# Shaping a minibinder against a PD(D/E)XK endonuclease domain

The target is a PD(D/E)XK endonuclease domain-containing protein. Its binding site is a helix rich in aromatic and aliphatic side chains, together with the loops and a short stretch of strand around it. The binder has 65 residues and lays two helices across this surface. Every structure and outcome here is computed, and none of these binders has been made or tested in a laboratory.

Target sequence: MNNGKEITEERPSNQQVGNAGLYWVCYKLTLHGWNVLPTSRNARGVDIVIYNEDASVKRTVQVKTLSKRNAVPLGGHLGNLIADVMIIVRKPAVEPEAFLLTPSEVHSIVHRMEKDGRVSYWLEPKAYERADFLDNWDKVWGEERKAGDSTSNT

Starting binder sequence: GDDDDDFDDDELELKLLQLMLEMFKKLFEELKQKGLTPEEQRERAKKMWKKFRKEMKEMKKKMKQ

Each variant is built on the best design so far and compared with it. Changes always refer to binder residues.

## The first helix and its partners

What happens when L14T and M20W are made together in the binder's first helix? The variant comes out far behind in the prediction, with no reliable placement on the target. Binder L14 originally rests against target E10 and P12, and binder M20 against target W24, P92 and A93. Threonine offers less nonpolar surface and suits a helix less well, while tryptophan may be too bulky for methionine's space. Either could be responsible.

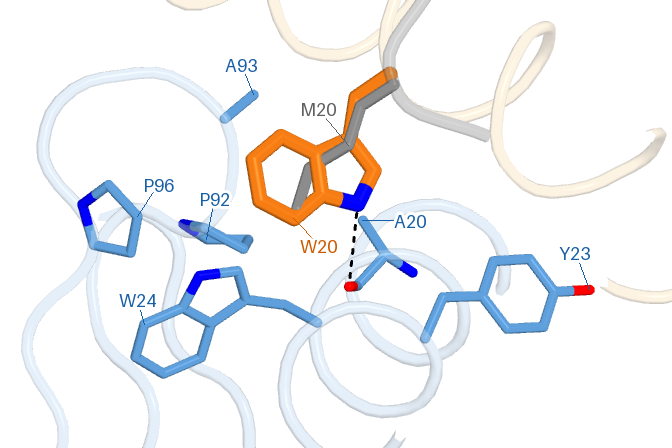
M20W is shown with the old side chain in gray, the new one in orange, and target residues including W24, P92 and A93 in blue. Only one of the repeated predictions is pictured each time, with dashes for its possible hydrogen bonds; the text counts only contacts that most of the models share.

How does the same helix take L17F with F28Y? Binding is predicted to be much weaker, and the complex becomes uncertain. Binder L17 nestles among target P12, Q16, V17 and A93, and binder F28 lies against target Y23, C26, Y27 and V36. A rigid ring could crowd the first site, or a hydroxyl could be poorly accommodated in the second.

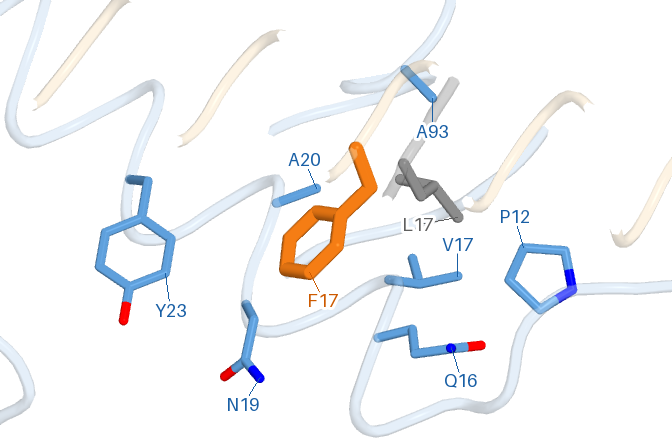
L17F is shown among target P12, Q16, V17 and A93.

What about L14F with F28G? This pair falls far behind the starting design in the prediction and finds no dependable binding position. Glycine removes the ring that covers target Y23, C26 and Y27, and it tends to loosen helices. That is a plausible cause, although the larger side chain beside target E10 and P12 may contribute.

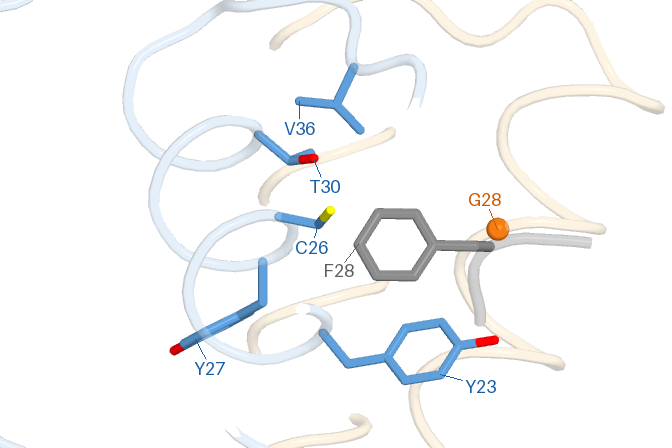
F28G is shown beside target Y23, C26 and Y27, with the variant laid onto the earlier design's pose.

What does D8Y do, near the start of the first helix? The variant is predicted to bind more tightly. The aspartate has no lasting contact with the target, whereas the tyrosine leans on target V94, probably shielding some of its nonpolar surface from water. D8Y is carried forward in the best design so far.

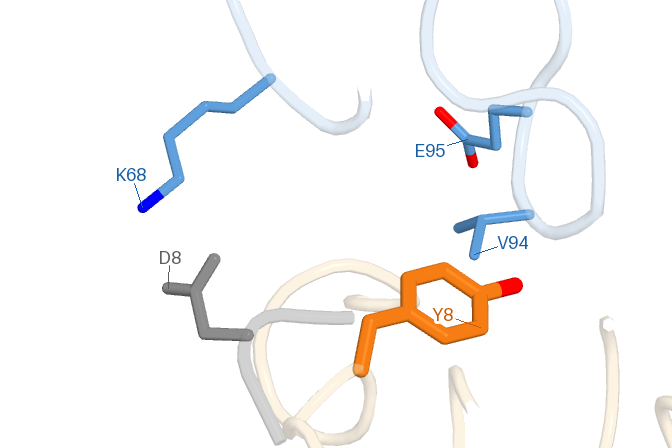
D8Y is shown near target K68, V94 and E95.

## The face of the target helix

How does A45I, in the binder's second helix, fare? It comes out behind in the prediction. Alanine sits against target Y27, and isoleucine reaches target T30 as well, but the binder shifts. Although binder L21 picks up target Q16, binder Y8, D10 and E13 lose their packing against target V94, R11 and P12, respectively. Extra bulk at one spot seems to lever other parts of the interface away.

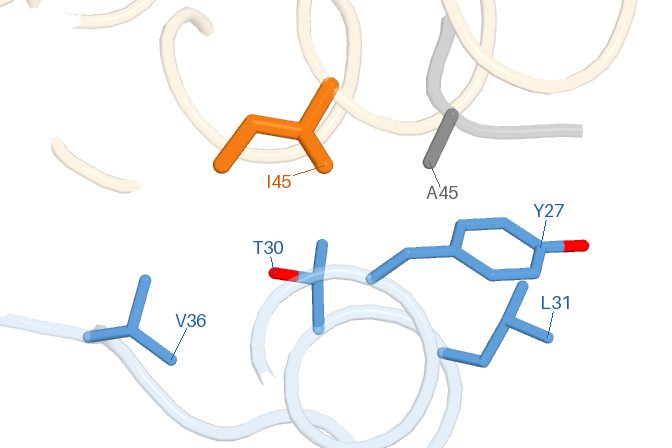
A45I is shown beside target Y27, T30 and L31.

Suppose D5Y, in the binder's opening loop, is combined with F24M in the first helix: what follows? The variant is predicted to bind much more weakly, with no clear docking arrangement. Binder D5 has no steady partner, while binder F24 lies against target Y23 and Y27. Losing that aromatic packing is the likelier explanation, but the pair does not isolate it.

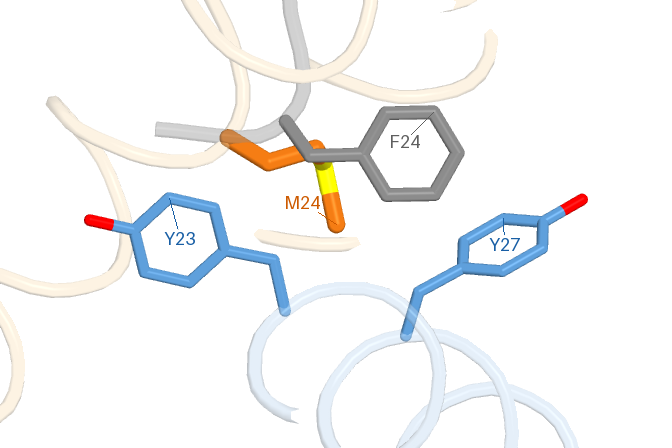
F24M is shown with target Y23 and Y27.

Where do L21N and L31V, both in the first helix, leave the design? They put it far behind in the prediction, and its position on the target is unresolved. Binder L21 fits against target N19, A20 and Y23, whereas binder L31 only grazes target T30. Burying a polar amide in place of leucine at position 21 could be costly, though valine's weaker preference for helices may matter too.

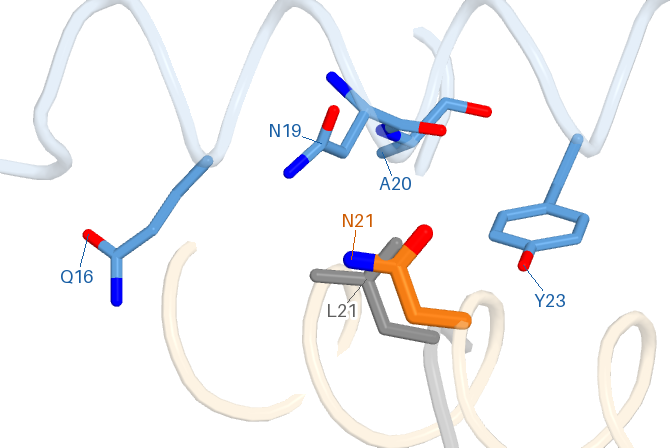
L21N is shown near target N19, A20 and Y23, with the variant laid onto the earlier design's pose.

## Charged side chains along the first helix

What is the effect of D10E with L16M? Predicted binding is weaker. The new glutamate keeps the salt bridge to target R11 but loses aspartate's packing against target R11 and P12. Methionine settles onto target A93 and V94, which leucine only brushes. Elsewhere, binder L21 gains target Q16 and binder Y8 leaves target V94. The gains apparently fail to repay the losses.

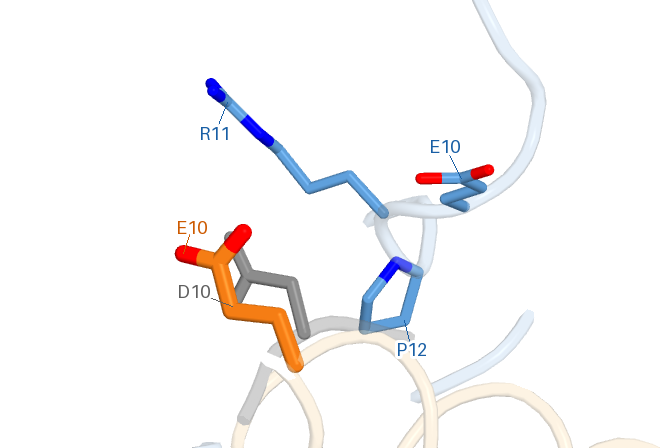
D10E is shown beside target E10, R11 and P12.

How does K25I compare with the best design so far? It comes out behind in the prediction. Both side chains rest on target Y23, and binder F24 even gains a contact with target W24, so the contacts do not explain this result.

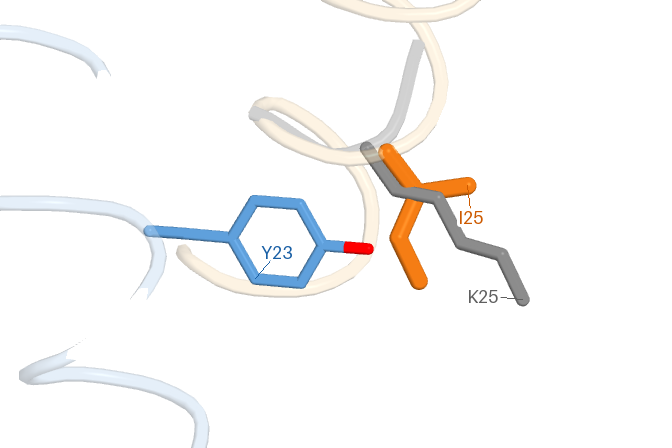
K25I is shown next to target Y23.

And E11I, earlier in the same helix? This variant is predicted to bind far more weakly. Binder E11 lightly touches target E10, so removing a like charge might seem helpful. Yet isoleucine finds no stable partner, and binder Y8 loses its hold on target V94. These small differences do not readily account for so large a drop.

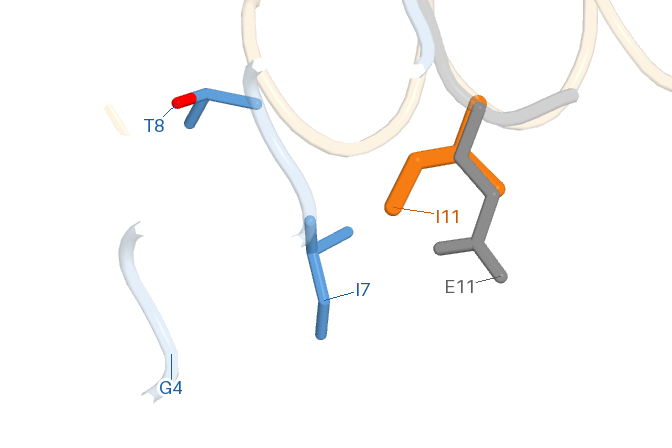
E11I is shown with target G4, I7 and T8.

## The nonpolar center of the interface

What comes of F28M together with K46R in the second helix? The prediction puts the variant far behind, without a trustworthy bound arrangement. Binder F28 covers target Y23, C26 and Y27, and binder K46 lies along target L31. Arginine preserves the charge and long chain, so suspicion falls on the missing flat ring, though neither change is tried alone.

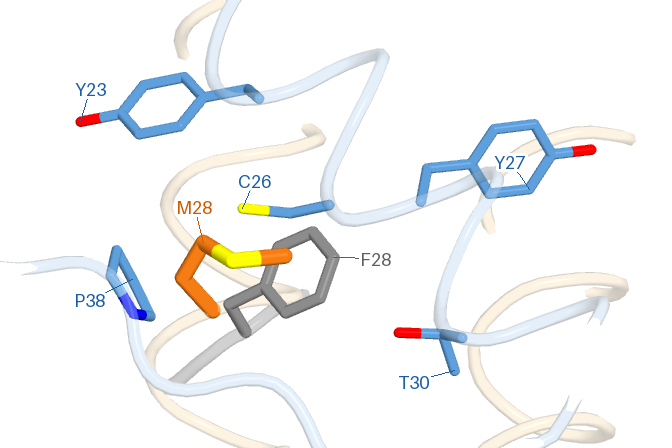
F28M is shown among target Y23, C26, Y27 and T30.

What if the only change is A45D? Binding is predicted to be far weaker, and the binder no longer docks convincingly. Alanine's methyl group sits against target Y27, where a carboxylate would probably have to shed water with no opposite charge to compensate. Taken with A45I, this suggests a spot suited to a small, uncharged side chain.

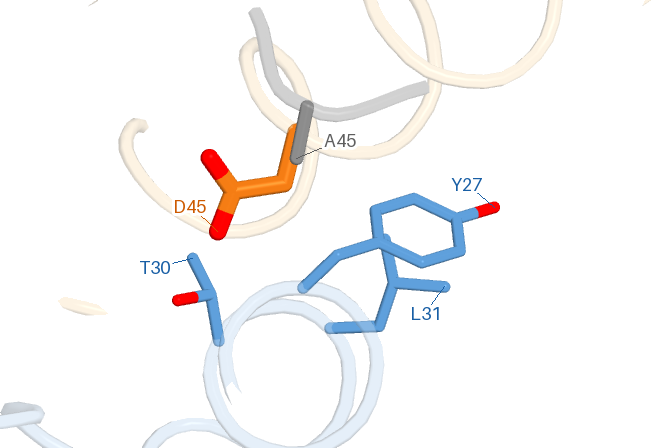
A45D is shown near target Y27, T30 and L31, with the variant laid onto the earlier design's pose.

How does the design respond to D4S in the opening loop with L21I? It comes out ahead in the prediction. Binder position 4 has no persistent contact before or after. Isoleucine keeps leucine's contacts with target N19, A20 and Y23 and adds target Q16. Binder E13 also gains target V94 and binder L17 gains target A20, while binder W49 loses target P96. Unlike asparagine, isoleucine stays nonpolar while altering the shape, which may improve the fit, but removing the loop's aspartate could also help. Both changes join D8Y in the best design so far.

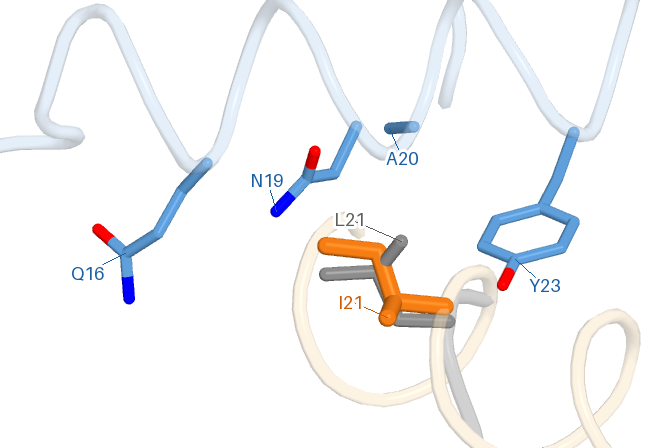
L21I is shown against target Q16, N19, A20 and Y23.

What do L17V and, in the second helix, F52P do together? The variant is predicted to bind much more weakly, and its placement is in doubt. Binder L17 now spans target P12, V17, A20 and A93, and binder F52 also meets target A93. Valine may be too short to fill the space, while proline removes a ring and can break a helix.

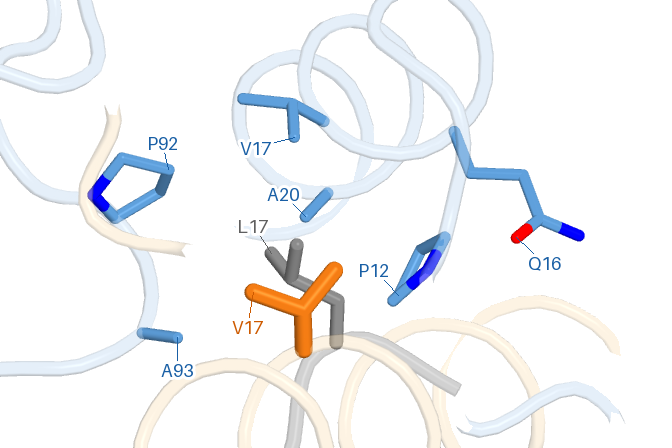
L17V is shown among target P12, V17, A20 and A93.

## The target's flanking loops and strand

What is the outcome of Y8F with E13D? The pair lands far behind in the prediction. Phenylalanine keeps target V94 and adds target P12 and S67. The shorter aspartate keeps target V94 but loses target P12, and binder L17 comes away from target V17. Disturbed packing around binder L17 may contribute, though the contacts leave the size of the effect unexplained.

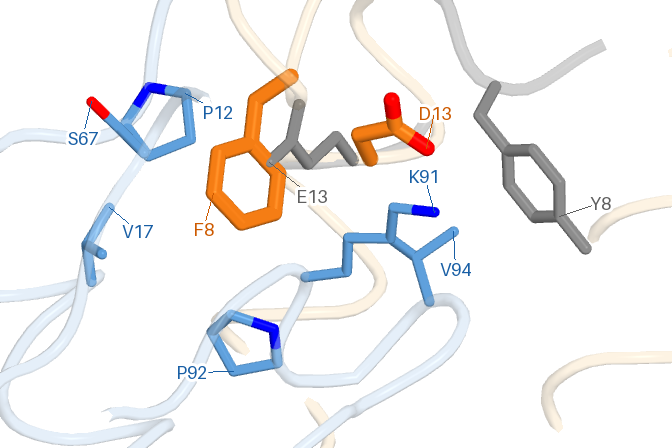
Y8F and E13D are shown near target P12, V17, S67 and V94, with the old binder laid onto the new pose.

How does Q41K in the second helix turn out? Predicted binding stays about the same. Glutamine only skims target T30, W34 and N35, whereas lysine forms a hydrogen bond to target N35. Binder W49 regains target P96, but binder E13 and L17 lose target V94 and A20, respectively. These shifts may cancel, and a hydrogen bond that competes with water often adds little. The change is not kept.

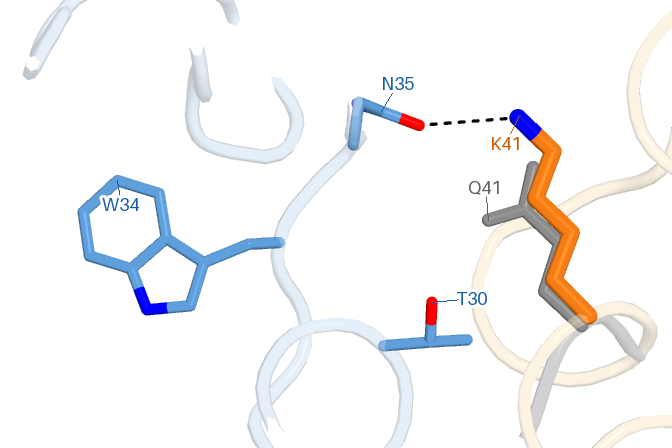
Q41K is shown beside target T30, W34 and N35.

What happens with L14A and L16Y in the first helix? The variant is predicted to bind more tightly. Alanine keeps target P12 but gives up target E10, and tyrosine presses onto target V94, which leucine hardly reaches. Binder E11 now packs against target E10, binder L17 meets target Q16, and binder Q18 hydrogen-bonds to that same glutamine, while binder E13 leaves target V94. The smaller residue may let the helix settle closer as the ring covers the valine, but the credit cannot be divided. Both changes are kept.

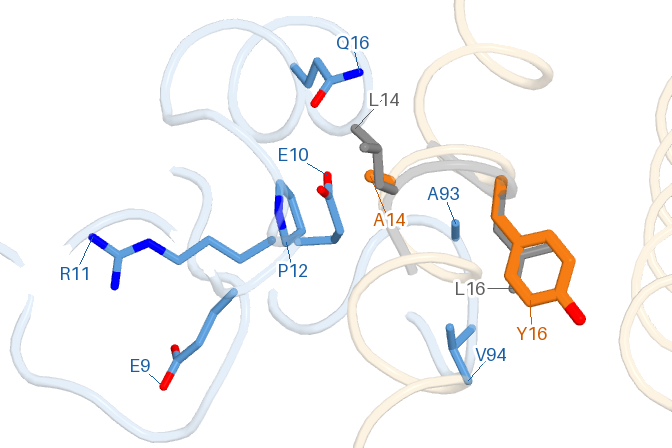
L14A and L16Y are shown with target E10, P12, Q16, A93 and V94.

## The whole interface

The best design overall carries D4S, D8Y, L14A, L16Y and L21I, and it comes out far ahead of the starting design in the prediction, with a confidently modelled interface.

Final binder sequence: GDDSDDFYDDELEAKYLQLMIEMFKKLFEELKQKGLTPEEQRERAKKMWKKFRKEMKEMKKKMKQ

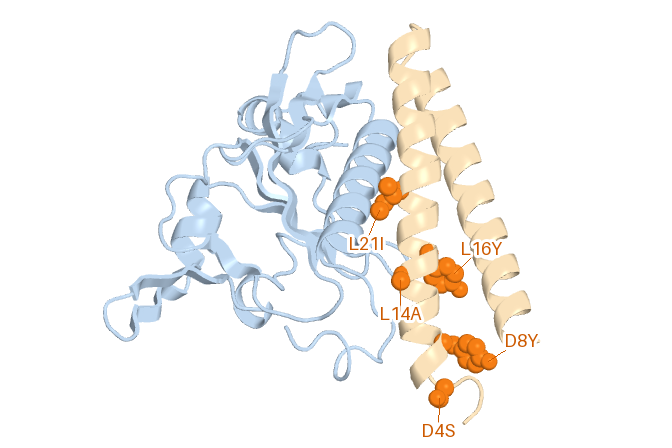
The final complex is shown with the target in pale blue, the binder in pale orange, and the side chains that differ from the start as orange spheres.

The predictions favor a nonpolar stripe on the binder's first helix: leucine at 17, methionine at 20, isoleucine at 21, and phenylalanines at 24 and 28 against target Y23 and Y27. Much of this evidence comes from paired changes, so the stripe is better supported than any single choice within it. On the second helix, they favor a small alanine at 45 facing target Y27. Binder W49, which is never varied, covers target W24, Y27 and P96, and binder F52 meets target A93.

At the edges, the predictions favor tyrosine at binder position 16 against target V94, in company with alanine at 14 against target P12. Tyrosine at binder position 8 helps when introduced, although it is not among the final model's main contacts. They also favor keeping binder D10 beside target R11, binder E13 on target P12, binder K25 on target Y23, and binder E11, whose backbone ends up hydrogen-bonded to that of target E10.

The predictions argue against bulk or charge at binder position 45 and against swapping binder E11 or K25 for isoleucine. More tentatively, they argue against polar groups, lost rings or large shifts in size within the stripe, and against glycine or proline in the contacting helices. A new contact is worth judging together with the contacts it displaces.